# Fitting an antibody Fv to a SiaC family protein

An aspartate in a loop just beyond a helix stood out at this site, where two arginines and a serine of the starting antibody converged on it. It belonged to the target, a SiaC family regulatory phosphoprotein domain-containing protein from a Crocinitomicaceae bacterium.

Target sequence: MNEFSEPKIEKNETNGVISITGISMMEDAMDFYKPLKDWADDYLKSNNNLVIDFELNYFNSSSAKQFIQLISKLEEDEYEGKVIWKYPNDHIIMYDRGKELEAILDVPFEFVGT

Starting Fv: VH: QVQLQESGPGLVKPSETLSLTCTVSGFSISKFRRHWVRQAPGKGLEWLGVIDRTGTPTYNTPFTSRLTISVDTSKNQFSLKLSSVTAADTAVYYCARLSLSNGVHWGQGTLVTVSS VL: EIVLTQSPDFQSVTPKEKVTITCRASQSVISGLHWYQQKPDQSPKLLIKHSDVLVSGIPSRFSGSGSGTDFTLTINSLEAEDAATYYCQQLYKPPRTFGQGTKLEIK

Computed backbone of the complex, before any changes:
Amino acid sequence: MNEFSEPKIEKNETNGVISITGISMMEDAMDFYKPLKDWADDYLKSNNNLVIDFELNYFNSSSAKQFIQLISKLEEDEYEGKVIWKYPNDHIIMYDRGKELEAILDVPFEFVGT
Amino acid sequence: QVQLQESGPGLVKPSETLSLTCTVSGFSISKFRRHWVRQAPGKGLEWLGVIDRTGTPTYNTPFTSRLTISVDTSKNQFSLKLSSVTAADTAVYYCARLSLSNGVHWGQGTLVTVSS
Amino acid sequence: EIVLTQSPDFQSVTPKEKVTITCRASQSVISGLHWYQQKPDQSPKLLIKHSDVLVSGIPSRFSGSGSGTDFTLTINSLEAEDAATYYCQQLYKPPRTFGQGTKLEIK
Repeated sequence: MNEFSEPKIEKNETNGVISITGISMMEDAMDFYKPLKDWADDYLKSNNNLVIDFELNYFNSSSAKQFIQLISKLEEDEYEGKVIWKYPNDHIIMYDRGKELEAILDVPFEFVGT
Repeated sequence: QVQLQESGPGLVKPSETLSLTCTVSGFSISKFRRHWVRQAPGKGLEWLGVIDRTGTPTYNTPFTSRLTISVDTSKNQFSLKLSSVTAADTAVYYCARLSLSNGVHWGQGTLVTVSS
Repeated sequence: EIVLTQSPDFQSVTPKEKVTITCRASQSVISGLHWYQQKPDQSPKLLIKHSDVLVSGIPSRFSGSGSGTDFTLTINSLEAEDAATYYCQQLYKPPRTFGQGTKLEIK
């Protein structure tokens, strides 16, 4: 798991899955997430099944803005995927933060306790 | 293309129930959250409530005891009922899709007057 | 409930000048904020989505900025047709409240 400020990002083009794991506390979250947002834009040109899987212990407000921008790309009428929000069962705050993102976005969420 | 249109009586008597229907064309209403907003004459916009894709409603606090939002997916419609109305409920009522990125669509609005 | 406070409530403006309208949220809405224009007897018209993204078809003289609690709508070189009432709306947390509105009139 990333030590401190940057999460682990995995992109599976074959299955249409982005995985974001760890802690997201970068000072410049926009620069860190821009390549991922660009990749998602390219993937969505020909596909409608992108899944974004989050498993975070913590994220700051600048990261939250980037997640909202990334997930909002999925607000398409033909969209057939979902956001998976994994949270530690003993970390109700992370569950609540995922519910806050769900409330702002017209994208299906699946919540998974771990 | 998504289009939303409000319909219902333009005049409602005090103490009765205001009932409106939003008819949606272009897409299935199961794809987005469905909102109601109103605007009293000369006043600002007031968010009333929403019903999410699973059929779970959330209402603005002053309306929790009087407001019901429901859906009829077979007719691609959703509805508003506001009970025990007074003159303060006179407003233009809008149905809307209010997504963050890819879908903001407002109905044309319908004036409902509460008067004896 | 998240309260949105707009400033000013009313402004009389001269064409070609720069106009700035602010919206302050009582708690962070991150970037979940829209700006609307509304003319008499019309539905609200979306100008700026997601705090700072100009909607397709809206003139480039409109721009939005801000995040967290402080947001700004800017009209760079006001036109006569921009006389209207402007609203911010937060979409971050229900109830999805609106600001009280800012009315712009032409001098």

That aspartate was Asp106. VH also reached the acidic loop from Glu75 to Asp77, while VL lay across the helices bearing Lys65, Ile68 and Ile104. Antibody residues are marked VH or VL, unmarked ones belong to the target, and numbering is sequential along each chain. All structures and outcomes here were predicted rather than measured, so real binding could differ.

## Round 1

VH Phe27→Lys was disfavored by the calculation. The CDR-H1 ring had rested against Asp77. Lysine might seem a natural partner for that acid, but the variant could not be placed reliably, leaving no contacts to explain the result.

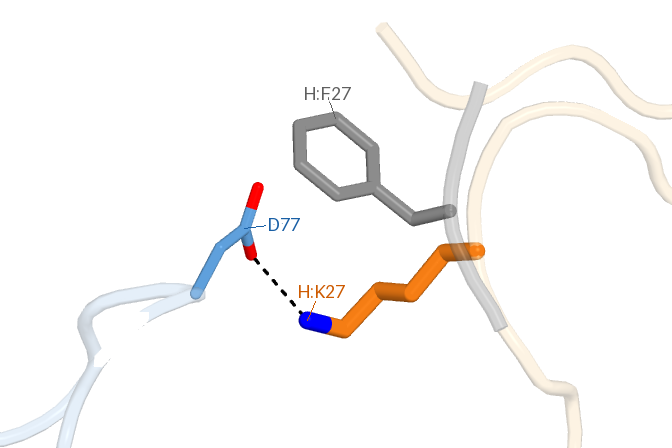
VH Phe27→Lys beside Asp77, with the old side chain gray, the new one orange and target residues blue. These views use one predicted model apiece and draw its polar contacts as dashes; the discussion ignores those that don't recur across predictions.

## Round 2

VH Arg33→His was computed to be favorable and became the template. This CDR-H1 position gave up its salt bridge to Asp106 but kept its hydrogen bonds, including those to the Glu102 and Leu105 backbone, and now packed against Ala103. A compact polar ring probably fitted this stretch better than a long cation.

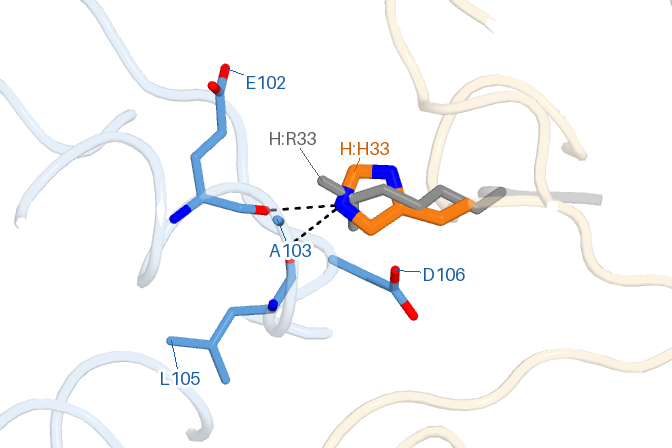
VH Arg33→His with Glu102, Ala103, Leu105 and Asp106.

## Round 3

Together, VH Phe27→Thr and VL Arg96→Pro were computed to be neutral, and the template stood. Threonine replaced packing on Glu76 and Asp77 with a hydrogen bond to Asp77, while proline in CDR-L3 removed one to the Ala103 backbone. Gains and losses may have balanced.

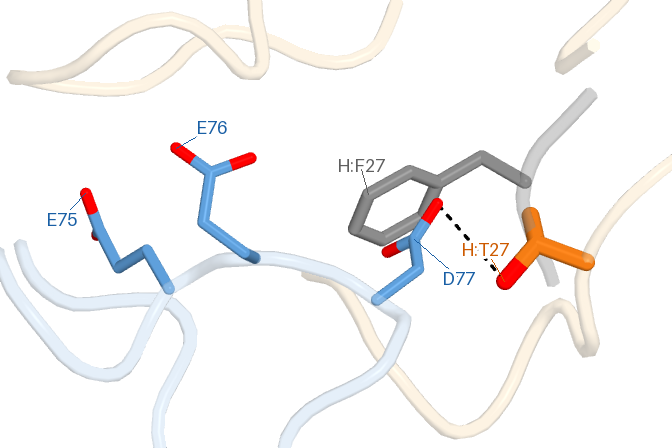
VH Phe27→Thr near Glu75, Glu76 and Asp77.

## Round 4

The calculation strongly disfavored VH Phe27→Ile with VH Arg53→Lys. The phenylalanine had lain against Glu76 and Asp77, and the CDR-H2 arginine against Asp106 and Pro108. Both swaps removed flat groups suited to packing, but no dependable complex emerged, and neither could be blamed alone.

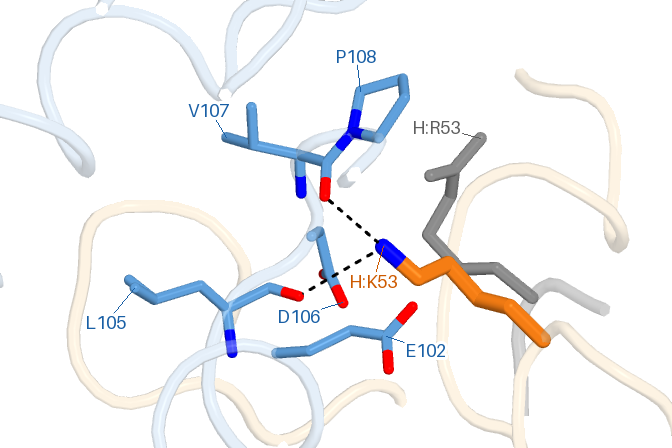
VH Arg53→Lys near Asp106, Val107 and Pro108.

## Round 5

VL Gly32→Ile and VL Val53→Glu were favored by the calculation, and both entered the template. Neither position had made a lasting contact. Now the CDR-L1 isoleucine met Ile104, and the CDR-L2 glutamate formed a salt bridge with Lys65 and a hydrogen bond to Gln69. Either the nonpolar match or the charge match could have helped.

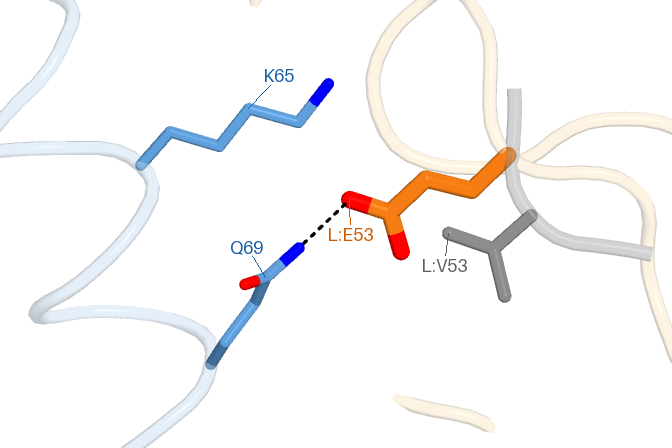
VL Val53→Glu with Lys65 and Gln69.

## Round 6

VH Phe32→Asn was computed to be unfavorable. The CDR-H1 ring had packed against Asp106, whereas asparagine only grazed it and Asp77. VH Arg97 also moved its salt bridge from Asp106 to Asp77. The small amide probably could not replace the ring's broad surface.

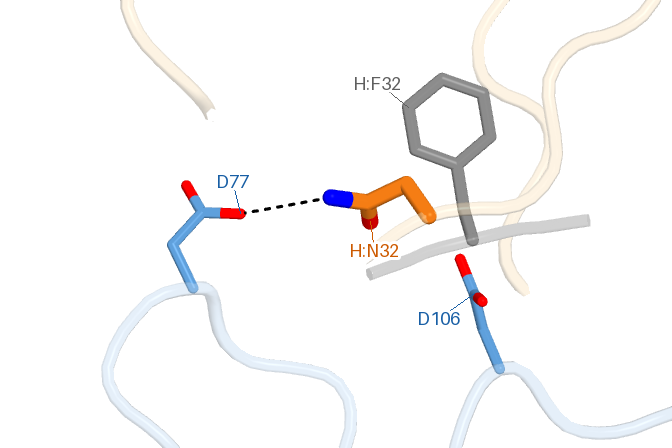
VH Phe32→Asn with Asp77 and Asp106.

## Round 7

Two CDR-H3 swaps, VH Leu100→Tyr and VH Ser101→Tyr, were disfavored by the calculation. The first tyrosine kept leucine's contacts with Ile68 and Ile104 and added a main-chain hydrogen bond to Ile104. The second traded serine's hydrogen bond to Glu75 for packing on Gln69 and Ser72. VL His50 lost Ile68, perhaps through crowding.

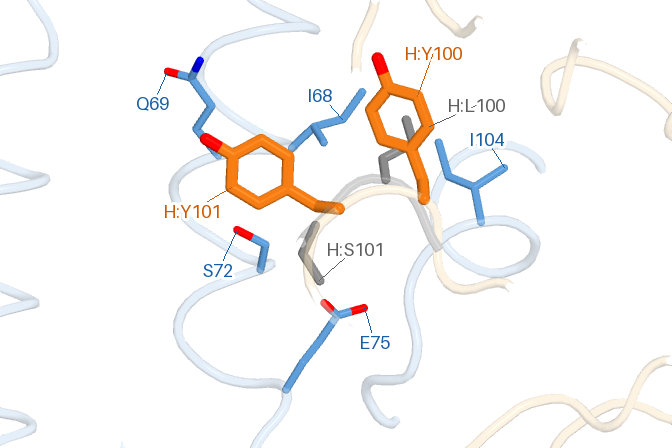
VH Leu100→Tyr and VH Ser101→Tyr among Ile68, Gln69, Ser72, Glu75 and Ile104.

## Round 8

Pairing VH Lys31→Tyr with VL Glu53→His was computed to be unfavorable. The CDR-H1 lysine had hydrogen-bonded to the backbone of Asp77 and Tyr79, while tyrosine merely brushed the target. Histidine gave up glutamate's hold on Lys65 and Gln69. Either loss of polar contacts could have mattered.

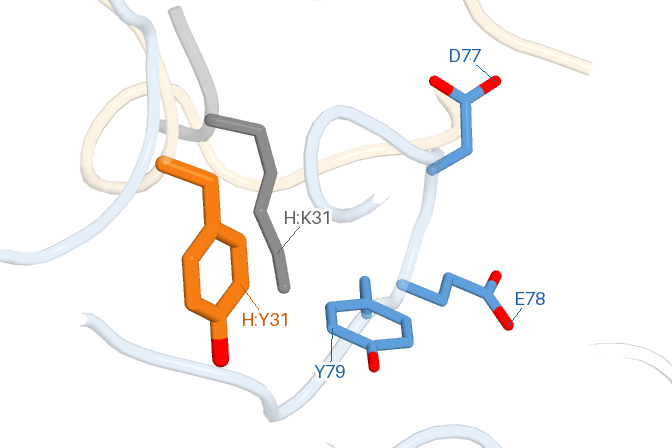
VH Lys31→Tyr beside Asp77, Glu78 and Tyr79.

## Round 9

VH Arg97→Leu with VH Leu100→Thr was heavily disfavored by the calculation. In the template, these CDR-H3 residues supplied a salt bridge to Asp106 and nonpolar contact with Ile68 and Ile104. Removing charge and bulk together may have cost too much, although the variant's placement was too uncertain to tell.

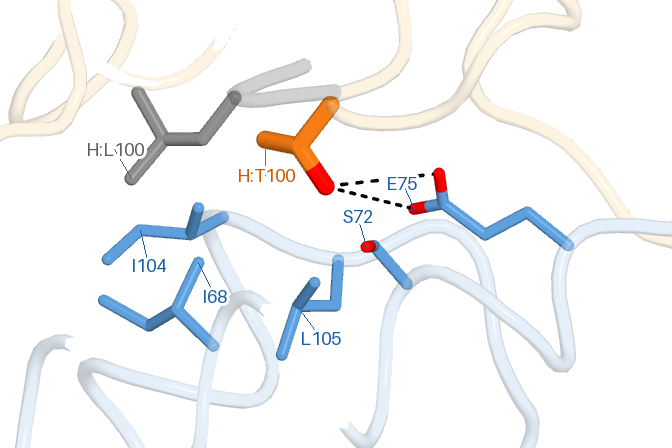
VH Leu100→Thr with Ile68, Ser72, Glu75, Ile104 and Leu105.

## Round 10

VH Phe32→Asp and VH Ser99→Gly were computed to be very unfavorable. Where the ring had covered Asp106, a carboxylate now sat close to both Asp77 and Asp106. Glycine in CDR-H3, like serine, made only glancing contact. Charge repulsion seemed the likelier cause, though added loop flexibility could have contributed.

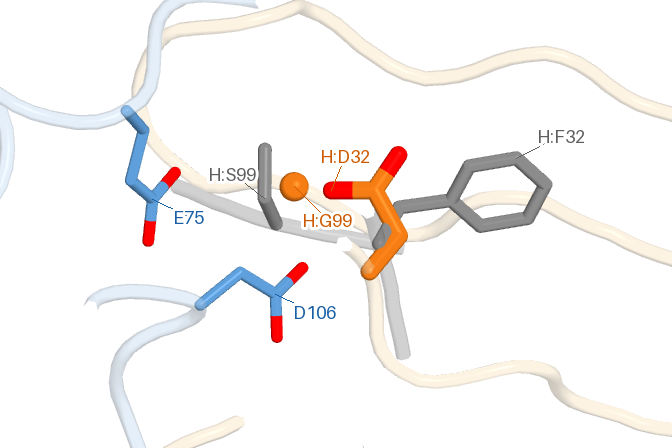
VH Phe32→Asp and VH Ser99→Gly near Glu75 and Asp106, with the old binder overlaid on the new pose.

## Round 11

The combination of VH Phe32→Tyr and VH Leu100→Asn was disfavored by the calculation. Tyrosine stayed on Asp106 and added hydrogen bonds to Asp77, but VH Phe27 lost its packing there. Asparagine exchanged nonpolar contact with Ile68 and Ile104 for hydrogen bonds involving Glu75 and the Ile104 backbone. The new bonds apparently did not repay the lost packing.

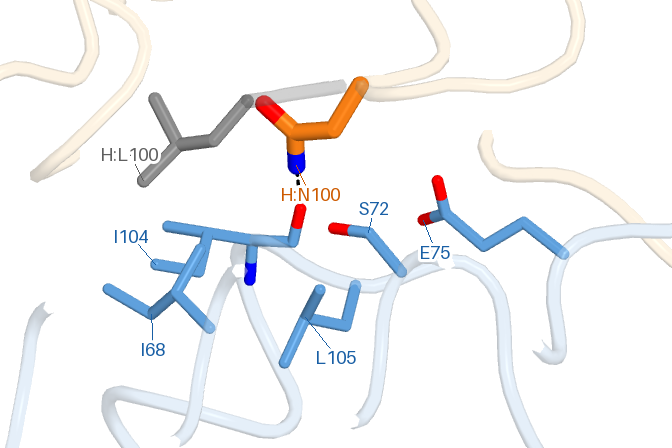
VH Leu100→Asn among Ile68, Ser72, Glu75, Ile104 and Leu105.

## Round 12

VH Gly103→Lys with VL Pro94→Leu was strongly favored by the calculation and became the template. Neither old residue had engaged the target consistently. The CDR-H3 lysine now lay against Glu76 in a salt bridge, while the CDR-L3 leucine skimmed Ala103 and Ile104. VH His33 also gained contacts from Ala103 to Leu105. The charge pair was a plausible cause, but it was never tested alone.

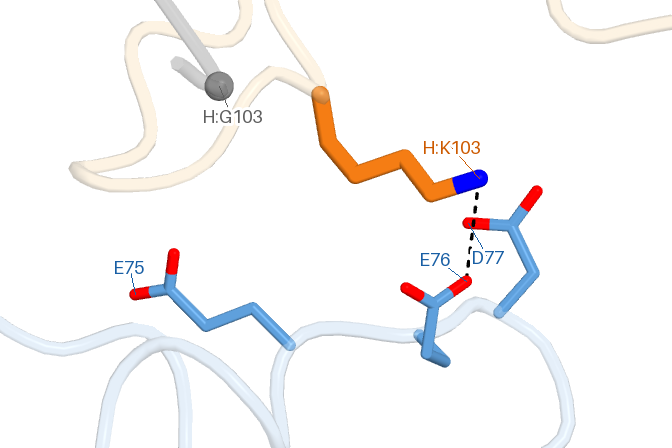
VH Gly103→Lys with Glu75, Glu76 and Asp77.

## Round 13

VH His33→Asn and VH Leu100→Asn made little computed difference and were not kept. VH Asn33 hydrogen-bonded to Asp106 and the Leu105 backbone, covering less of the target than histidine had. VH Asn100 kept contact with Glu75 and Leu105 and replaced packing on Ile104 with a bond to its backbone. Leucine thus seemed dispensable in this setting.

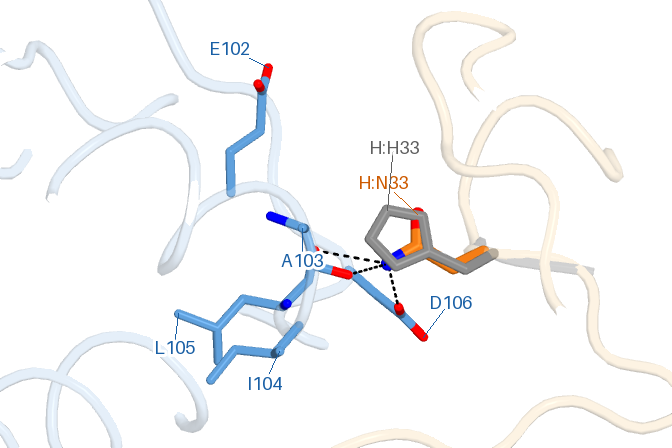
VH His33→Asn along the stretch from Glu102 to Asp106.

## Round 14

VH Asn102→Asp plus VL Leu91→Ala was computed to be favorable, and both were carried forward. The CDR-H3 position had no stable contact before or after, and the CDR-L3 position remained at the fringe of Ile104. Direct contacts did not explain the gain, though nearby VH Ser99 and VH Ser101 adjusted their hold on Glu75.

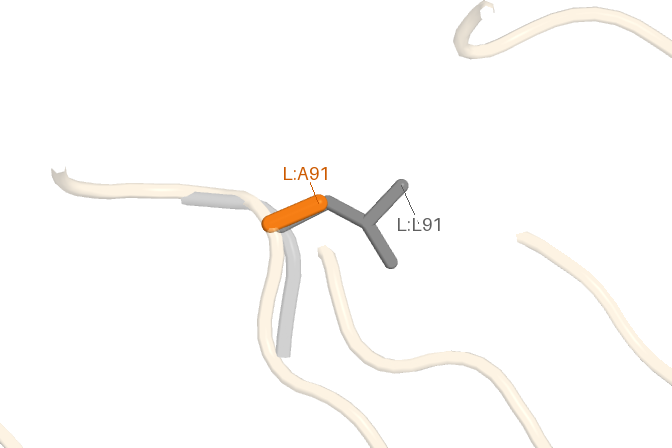
VL Leu91→Ala, with no target residue near enough to draw.

## Round 15

VH Ser101→Arg and VL Leu94→Ile were disfavored by the calculation. Arginine lost serine's bond to the Glu75 backbone but reached Ser72, the Lys73 backbone and Glu76, while isoleucine stayed as peripheral as leucine. The new salt bridge perhaps added little because VH Lys103 already paired with Glu76, and VH His33 meanwhile slipped off Ile104.

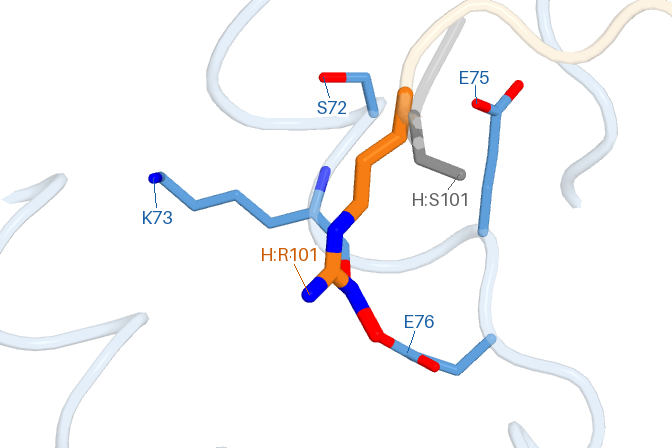
VH Ser101→Arg with Ser72, Lys73, Glu75 and Glu76.

## Round 16

VL Lys93→Arg came out about even in the calculation, so lysine stayed. Both side chains formed a salt bridge from CDR-L3 to Glu100, suggesting that either cation could serve.

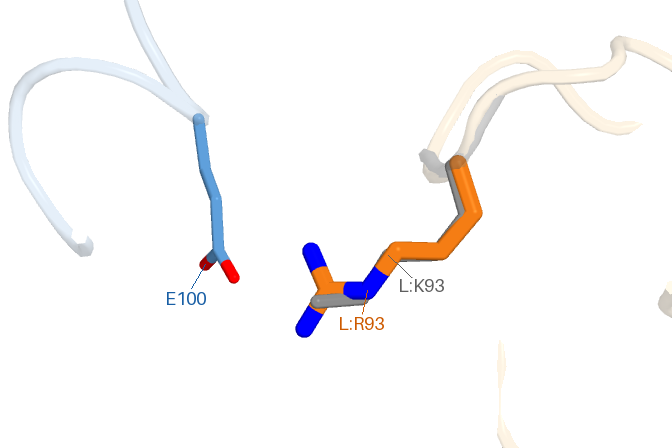
VL Lys93→Arg beside Glu100.

## Round 17

VH Lys31→Phe with VL Tyr92→Lys was computed to be highly unfavorable. The VH position made only faint contact with either side chain. In CDR-L3, tyrosine had packed against Ile68, whereas lysine left it and scarcely reached Ile104. Losing that aromatic cover was the more visible explanation, though the swaps were not separated.

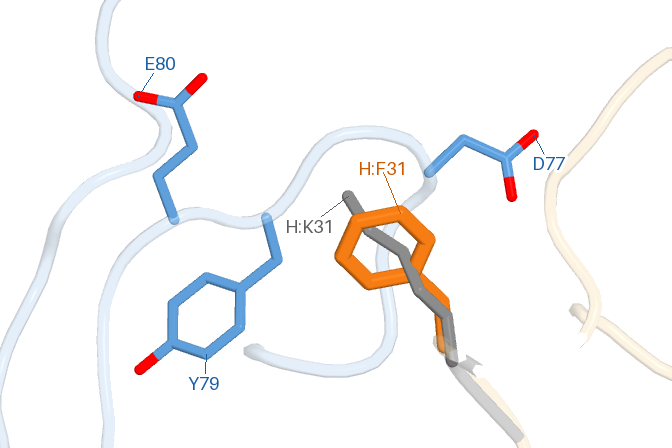
VH Lys31→Phe near Asp77, Tyr79 and Glu80.

## The resulting Fv

The best design was the template from round 14, strongly favored over the start by the calculation and modelled with a confident interface. It carried VH Arg33→His, VH Asn102→Asp, VH Gly103→Lys, VL Gly32→Ile, VL Val53→Glu, VL Leu91→Ala and VL Pro94→Leu.

Final Fv: VH: QVQLQESGPGLVKPSETLSLTCTVSGFSISKFHRHWVRQAPGKGLEWLGVIDRTGTPTYNTPFTSRLTISVDTSKNQFSLKLSSVTAADTAVYYCARLSLSDKVHWGQGTLVTVSS VL: EIVLTQSPDFQSVTPKEKVTITCRASQSVISILHWYQQKPDQSPKLLIKHSDELVSGIPSRFSGSGSGTDFTLTINSLEAEDAATYYCQQAYKLPRTFGQGTKLEIK

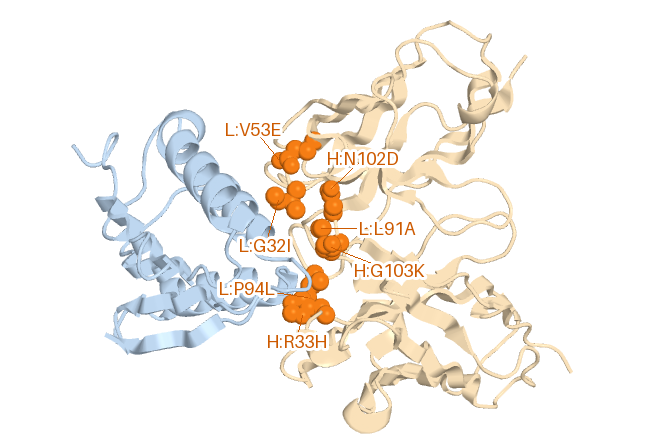
The final complex, with the target pale blue, the binder pale orange and side chains that differ from the start as orange spheres.

## What the target wants from a binder

Around Asp106, the predictions favored close packing and hydrogen bonds to the target's backbone: a compact polar residue such as VH His33, flanked by the ring of VH Phe32 and by VH Arg53. Elsewhere the preferred design matched charges, with VH Lys103 at Glu76, VH Arg97 at Asp77 and lysine or arginine at VL 93 facing Glu100. VL Glu53 arrived in a favored pair as a partner for Lys65, although that bridge was not among the final contacts. VL Ile32 and VL Tyr92 gave Ile68 nonpolar cover, as VH Leu100 did for Ile104 and Leu105, while little VH Ser101 hydrogen-bonded to Glu75.

The predictions went against designs that put an acid beside Asp77 and Asp106, placed lysine at VH 27, enlarged VH Ser101, or replaced VH Phe32, VH Arg53, VH Arg97 or VL Tyr92. Most of those warnings came from paired swaps, so they apply less certainly to each position alone. Extra hydrogen bonds or salt bridges did not reliably improve predicted binding when existing packing was lost.